Fitting an antibody to a charged patch on a nucleotidyltransferase domain

How can a binder satisfy acidic and basic side chains that sit side by side, with hydrophobic ones close at hand? That is the problem at the N-terminus of this target, a polymerase beta nucleotidyltransferase domain-containing protein from Thermodesulforhabdus norvegica.

Target sequence: MDKERGLQAAIDILKERGAKRIVLFGSTAKGTHGRHSDIDLACEGIPPAQFFKVLGELLFTTGESIDLVDMREVKGTLRRRIEREGVLLYETK

Starting antibody Fv: VH: EVQLQQSGGELAKPGASVKMSCKSSGYNIAAHFSHWAKQAAGAGLEWIGYIHLGLGIDAYNAAFKGKATLAADKSSSTAYMAAAALTSEDSAVYYCARLSASEKSYWGQGTTLTVSS VL: DVLMTQAPLTLPVSLGDQASISCRSSQAFALGAGIEYLEWYLQKPGQSPALLIYKVSNRGSGVPDRFSGSGSGTDFTLKISRVEAEDLGVYYCFQSFYTPYTFGGGTKLEIK

A model of the two together, with the target as the first chain:
Amino acid sequence: MDKERGLQAAIDILKERGAKRIVLFGSTAKGTHGRHSDIDLACEGIPPAQFFKVLGELLFTTGESIDLVDMREVKGTLRRRIEREGVLLYETK
Amino acid sequence: EVQLQQSGGELAKPGASVKMSCKSSGYNIAAHFSHWAKQAAGAGLEWIGYIHLGLGIDAYNAAFKGKATLAADKSSSTAYMAAAALTSEDSAVYYCARLSASEKSYWGQGTTLTVSS
Amino acid sequence: DVLMTQAPLTLPVSLGDQASISCRSSQAFALGAGIEYLEWYLQKPGQSPALLIYKVSNRGSGVPDRFSGSGSGTDFTLKISRVEAEDLGVYYCFQSFYTPYTFGGGTKLEIK
Repeated sequence: MDKERGLQAAIDILKERGAKRIVLFGSTAKGTHGRHSDIDLACEGIPPAQFFKVLGELLFTTGESIDLVDMREVKGTLRRRIEREGVLLYETK
Repeated sequence: EVQLQQSGGELAKPGASVKMSCKSSGYNIAAHFSHWAKQAAGAGLEWIGYIHLGLGIDAYNAAFKGKATLAADKSSSTAYMAAAALTSEDSAVYYCARLSASEKSYWGQGTTLTVSS
Repeated sequence: DVLMTQAPLTLPVSLGDQASISCRSSQAFALGAGIEYLEWYLQKPGQSPALLIYKVSNRGSGVPDRFSGSGSGTDFTLKISRVEAEDLGVYYCFQSFYTPYTFGGGTKLEIK
């Protein structure tokens, strides 16, 4: 499976499970190579009780190494990095 | 509205290089895959490759490795394809596209490359 | 590479007829949840390709409901229930799961 298919499938699953905003971040978003060059996503709108089920669905369905963070739970340096350096992939209007 | 506007047609001599552009509007080019395809006169479509600035990745059809080079520039919202060592077999219409396997797919109008024999 | 084979290569029809176009792949290409990245495009004379169908059976935005896609595994079909003059052109199937992404050879729909 190509990485384009993996990213698109992840976006589709997140939207279907209630995500209202999806941001790509990490070394890949900056075009630099940090530790783990996998897909790093931040999202808003997924109910907290469903979060780990949704992450499991992403990993199982895509076969990609995906890091998913909930923007309601992220703080400090990571939050500022996502807000400064993230690439918006999806947002409801 | 999403639009892809390609650069004008090119006439080139054998052995030359060309660089064509695809200016996008209505979206953040770094958040999407920019694809390229070739269509020779009277022929079908052939996928060349893609580039994604946000992920920092590209992929090429092996048939075009060494022939085509893809690039993109976020500040100008423009994707580029360069083709080198041109021959008459490179004469074709070249398309840029945003192909996301979803309800909408966007294509540029095509750039015609003619390589003299 | 995934080879995409279309049939027929030329399909002459009368207006109002049903048309059926076949696409066969040299191997299956499904995501773990059974999602198949198979698309259909129409290229009208002098125009860029336009999306008709994505993920086997979903119509693209603004595509009339006379177009339908079906199939699974390695065998896929595009149907047009009642051909109109605006439907004439070359139809391509396209897989976007394995690189290189590949188009079928095309099916020219024309008036007989």

All structures and binding outcomes here are computed, not measured. Antibody residues carry HC (heavy chain) or LC (light chain), and unlabelled residues are the target's. Numbering runs sequentially along each chain. Every round edits the working design, the best so far.

1. Should we expect HC Y50I with HC S100T to leave binding intact, or change it? Result: Change it, for the worse, by prediction. HC Tyr50 hydrogen-bonds to Asp2 and lies against Glu4, while HC Ser100 only grazes the target. Isoleucine cannot make that bond, but the variant has no reliable pose to confirm this explanation.

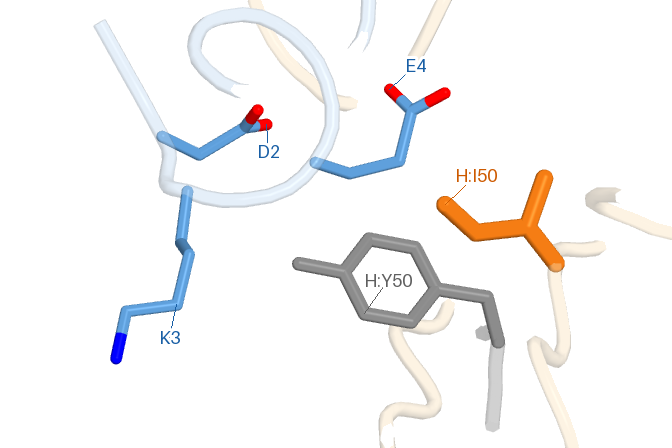
HC Y50I, with the old side chain gray, the new one orange, and target Asp2, Lys3 and Glu4 blue. Each close-up shows one of several predicted models, with close polar atoms joined by dashes; the description keeps to bonds found in a majority of the models.

2. Is the binder improved by HC F33W, HC L55V and HC L99Y? Result: It appears not; predicted binding holds level. The tryptophan still covers Glu4 and Leu7, the valine keeps Leu24 and adds Leu7, and HC position 99 stays marginal. Hydrophobic packing survives, although LC Phe97 loses its backbone bond to Asp2.

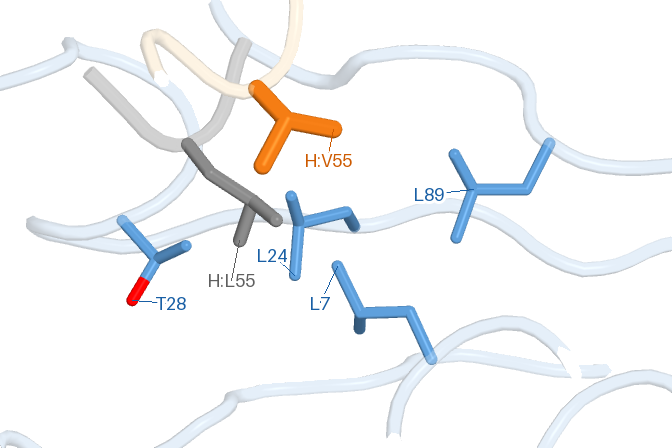
HC L55V beside target Leu7 and Leu24.

3. Compared with the working design, does HC I57F with LC G32P improve binding? Result: Yes, predicted binding improves, and both edits stay. HC Phe57 extends beyond Lys3 to Asp38 and Ile39. LC Pro32, like the glycine, merely brushes Thr61, but may stiffen its loop. The pose shifts, with HC Tyr50 now bonding to Glu4's backbone, and neither edit can take sole credit.

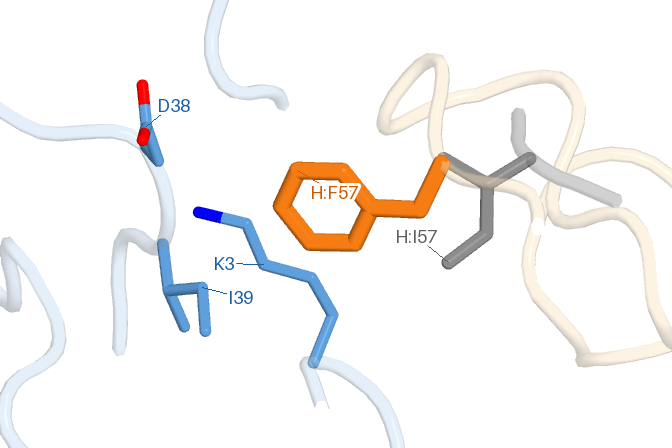
HC I57F beside target Lys3, Asp38 and Ile39.

4. Are HC S34T, HC S100A and LC L31D predicted to strengthen or weaken binding? Result: Neither; predicted binding stays about the same. LC position 31 trades Ala9 for Met1 as the pose moves, HC Ala100 skims Arg5 and Gln8, and HC position 34 remains out of contact. Gains and losses may cancel.

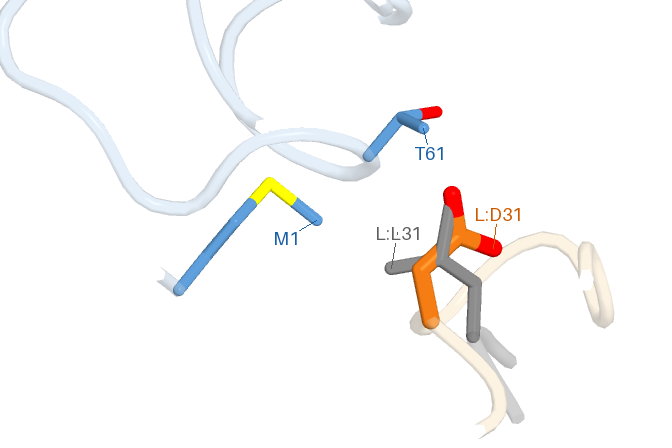
LC L31D near target Met1 and Thr61, with the old binder overlaid on the new pose.

5. Should we expect HC F57V, HC S105T and LC F97L to change binding? Result: Yes, predicted binding worsens. HC Val57 gives up Asp38 and Ile39, LC Leu97 keeps Met1 and Arg5 and regains the Asp2 backbone bond, and HC position 105 stays uninvolved. The shifted pose also separates HC Phe33 from Leu7, which may contribute.

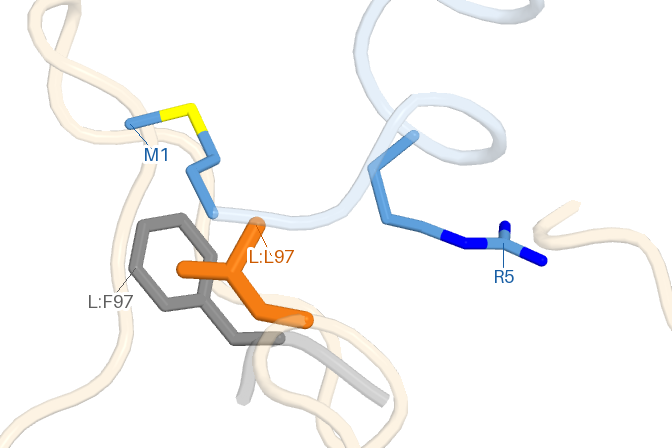
LC F97L near target Met1 and Arg5, with the old binder overlaid on the new pose.

6. Is the binder improved by HC S100A, LC L31D and LC Y101K? Result: It appears so in the prediction, and all three carry forward. In CDR-L3, LC Lys101 replaces hydrogen bonds to Asp2 and Glu4 with salt bridges, despite the nearby positive Arg5. The other two edits featured in the neutral round 4, so the lysine is the likeliest cause. In the new pose, HC Leu55 also gains Lys3, Leu7 and Ile39.

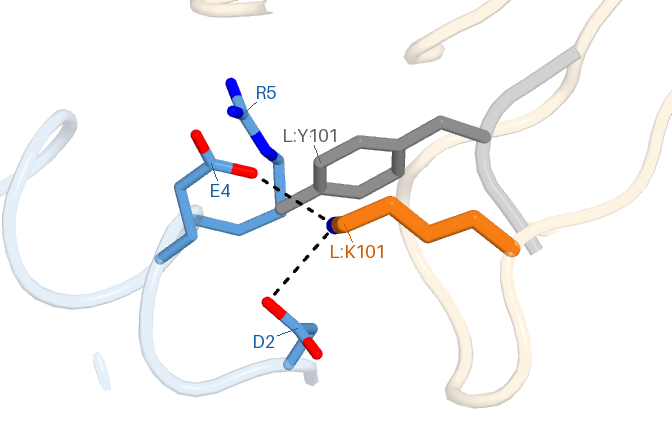
LC Y101K beside target Asp2, Glu4 and Arg5.

7. Against the working design, does HC Y50K with LC P32G bind better? Result: No, predicted binding declines. HC Lys50 forms salt bridges to Asp2 and Glu4 but loses the bond to Glu4's backbone, and LC Gly32 loosens the proline's contact with Phe60 and Thr61. Extra charge pairing seems not to repay those losses.

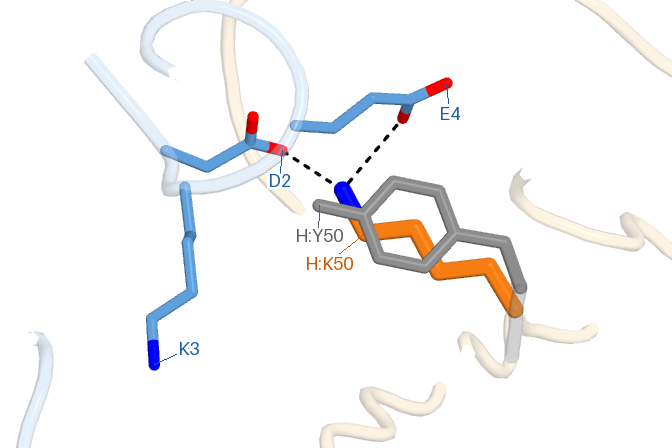
HC Y50K beside target Asp2, Lys3 and Glu4.

8. Is LC F97W with LC K101H predicted to strengthen or weaken binding? Result: Predicted to weaken it. The tryptophan adds contact with Arg5, but the histidine, mostly uncharged at neutral pH, exchanges both salt bridges for hydrogen bonding and packing with Asp2. That exchange probably outweighs the gain.

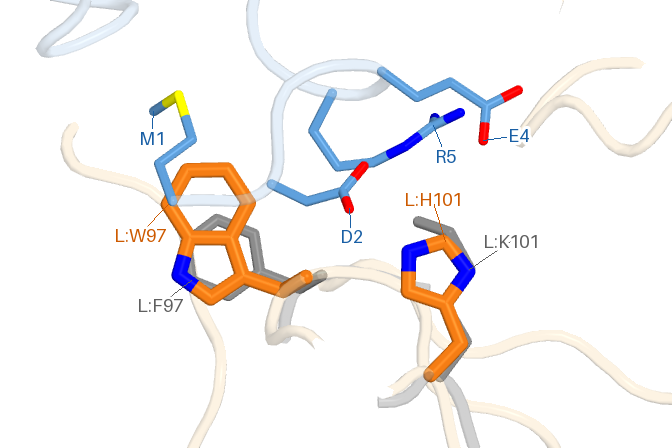
LC F97W and LC K101H beside target Met1, Asp2, Glu4 and Arg5.

9. Should we expect HC Y50R with LC K55R to leave binding intact? Result: No, predicted binding becomes far worse. HC Arg50 pairs with Asp2 but abandons Glu4, LC Arg55 loses the lysine's salt bridge to Asp12, and HC Leu55 sheds much of its packing. Shape seems to matter alongside charge.

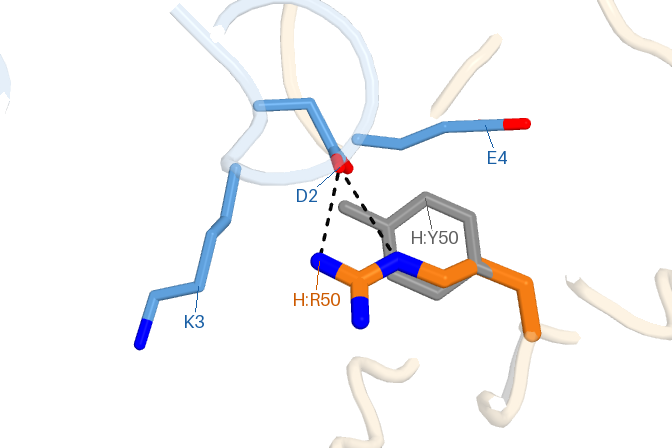
HC Y50R beside target Asp2, Lys3 and Glu4.

10. Is the binder improved by HC F57V and HC E103D? Result: It appears so; predicted binding rises, and both are kept. Unlike in round 5, HC Phe57 by now rests only on Lys3, which valine also reaches. HC position 103 has no lasting contact either way, and LC Ser96 loses its bond to Arg5. The contacts do not explain this gain.

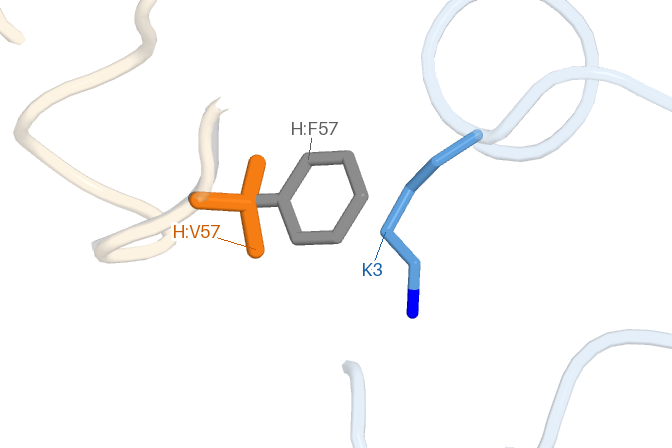
HC F57V beside target Lys3.

11. Compared with the working design, do HC L99G, HC S102D and HC K104R improve binding? Result: Yes, modelled binding improves, and these CDR-H3 edits are adopted. Where serine had no stable partner, HC Asp102 forms a salt bridge to Lys15, though close to the like-charged Asp12. HC position 99 still grazes Glu4 and HC position 104 stays clear. The bridge is a plausible cause, but is not tested alone.

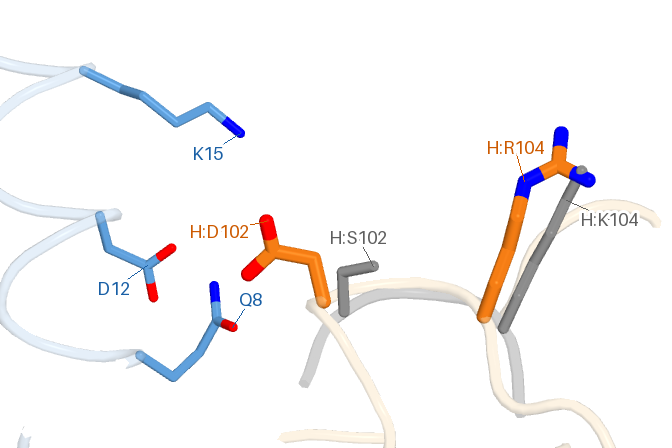
HC S102D and HC K104R with target Gln8, Asp12 and Lys15.

12. Are HC F33H, HC L55Y and LC K101H predicted to strengthen or weaken binding? Result: Predicted to weaken it greatly. HC His33 loses Leu7, HC Tyr55 loses Leu24, and LC His101 forfeits the bridges to Asp2 and Glu4. Losing hydrophobic and ionic contacts together may explain the steep fall.

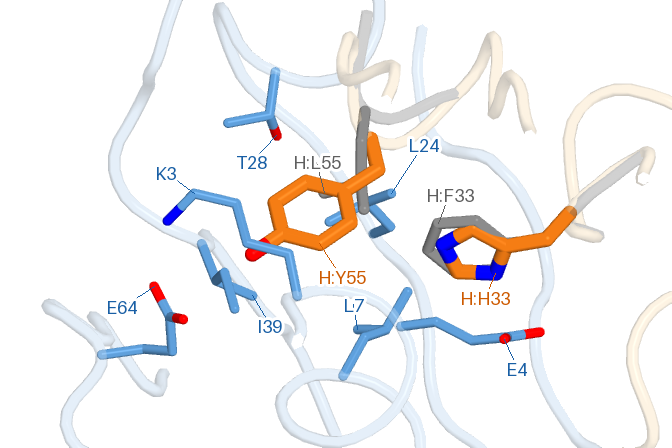
HC L55Y and HC F33H among target Lys3, Glu4, Leu7, Leu24 and Ile39.

13. Should we expect HC L55W with LC Y37H to leave binding intact, or change it? Result: Leave it about intact, by prediction. HC Trp55 retains Lys3, Leu7 and Ile39 but not Leu24. LC His37 stays against Arg5 and adds a hydrogen bond, perhaps offsetting that loss and a broken bridge to Lys15.

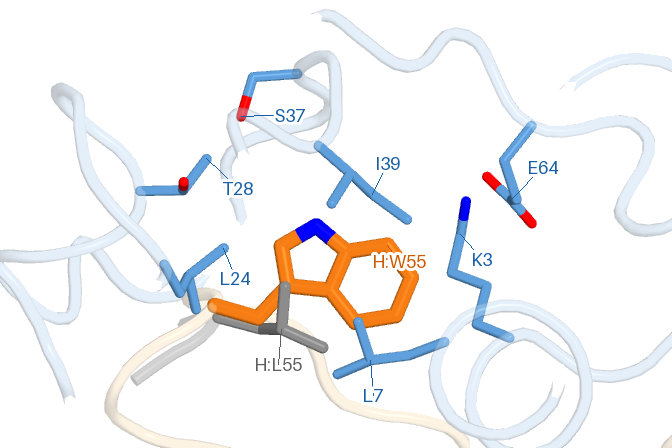
HC L55W among target Lys3, Leu7, Leu24 and Ile39.

14. Is the binder improved by HC Y50T and LC F97I? Result: It appears not; predicted binding worsens. LC Ile97 preserves the Met1 contact and Asp2 backbone bond while adding Arg5. The short HC Thr50 engages neither Asp2 nor Glu4, making it the likelier culprit.

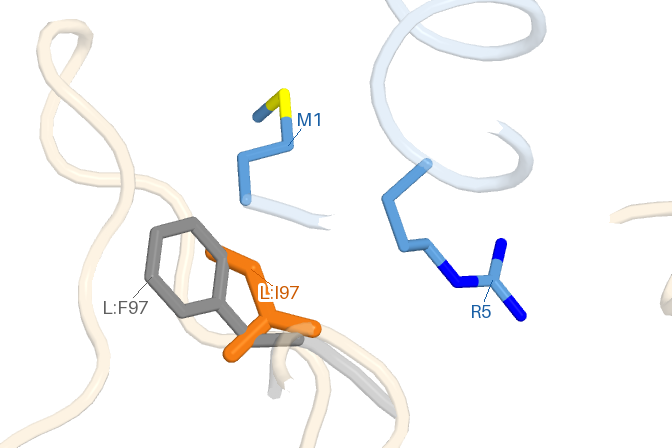
LC F97I beside target Met1 and Arg5.

15. Against the working design, do HC A31F, HC G54S and HC A100V improve binding? Result: No, predicted binding declines sharply. HC Phe31 firms up a faint Val87 contact, HC Ser54 remains peripheral near Leu24, and HC Val100 keeps the backbone bond to Arg5. HC Leu55 loses Lys3. Each edit adds bulk, so crowding is possible, but the contacts explain little.

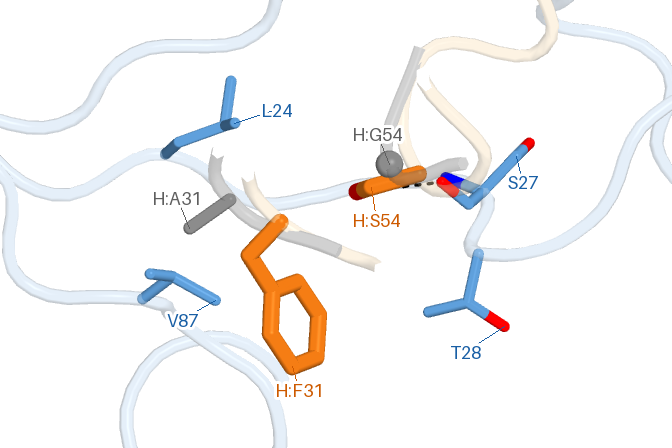
HC G54S and HC A31F near target Leu24, Ser27, Thr28 and Val87, with the old binder overlaid on the new pose.

16. Is HC A30T with HC F33M predicted to strengthen or weaken binding? Result: Predicted to weaken it greatly. HC position 30 only brushes Val87 before and after, while HC Met33 keeps Glu4 but loses Leu7. A flexible chain seems a poor substitute for a broad ring against this helix.

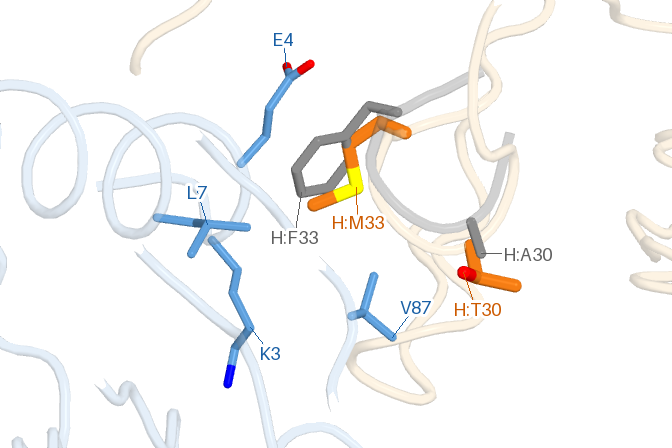
HC F33M and HC A30T with target Lys3, Glu4, Leu7 and Val87.

17. Should we expect HC L55N with HC A100K to change binding? Result: Yes, predicted binding is much worse. Polar HC Asn55 retains only Leu24 of the leucine's largely hydrophobic partners, and HC Lys100 loses the backbone bond to Arg5. The bridges to Asp12 and Lys15 also vanish, although HC Asp102 picks up Arg5. Either edit could be responsible.

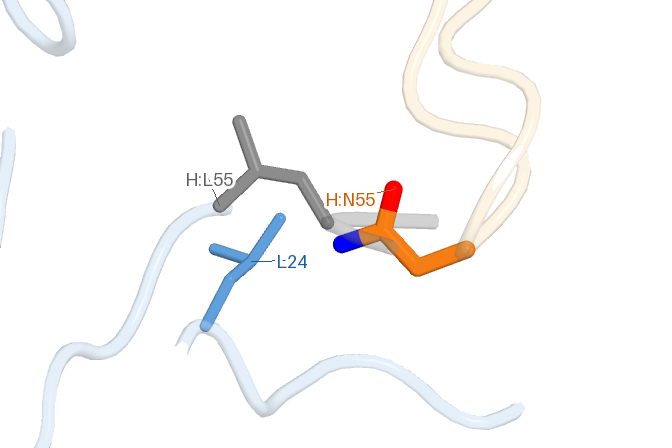
HC L55N near target Leu24, with the old binder overlaid on the new pose.

The best design overall comes from round 11 and is predicted to bind far better than the start, with a confidently modelled interface. It carries HC I57V, HC L99G, HC S100A, HC S102D, HC E103D, HC K104R, LC L31D, LC G32P and LC Y101K.

Final sequence: VH: EVQLQQSGGELAKPGASVKMSCKSSGYNIAAHFSHWAKQAAGAGLEWIGYIHLGLGVDAYNAAFKGKATLAADKSSSTAYMAAAALTSEDSAVYYCARGAADDRSYWGQGTTLTVSS VL: DVLMTQAPLTLPVSLGDQASISCRSSQAFADPAGIEYLEWYLQKPGQSPALLIYKVSNRGSGVPDRFSGSGSGTDFTLKISRVEAEDLGVYYCFQSFYTPKTFGGGTKLEIK

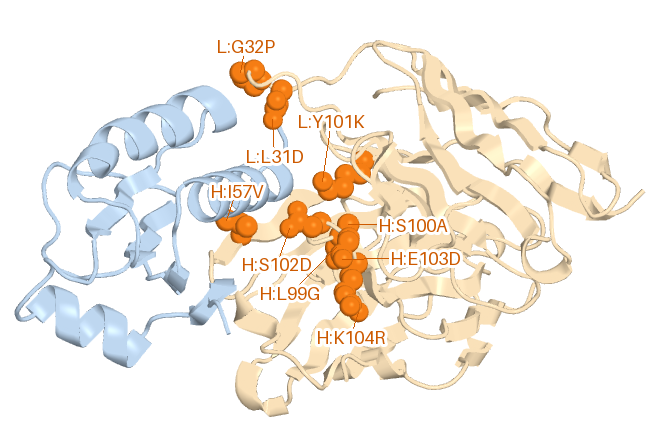
The final complex, with the target pale blue, the binder pale orange, and side chains that differ from the start as orange spheres.

What does this target want? At Asp2 and Glu4, the predictions favor a positive LC Lys101 alongside hydrogen bonds from HC Tyr50 and HC His35. They favor a large aromatic ring at HC position 33 over Leu7, and a hydrophobic side chain at HC position 55, with some freedom in size, toward Leu7, Leu24 and Ile39. Around this core, LC Lys55 pairs with Asp12, HC Asp102 pairs with Lys15, and LC Pro32 rests against Phe60 and Thr61.

Because the edits come in groups, the warnings are inferences. The predictions disfavor replacing HC Tyr50, even with a positive residue, or putting histidine at LC position 101, histidine or methionine at HC position 33, asparagine at HC position 55, or anything bulkier than alanine or serine at HC position 100.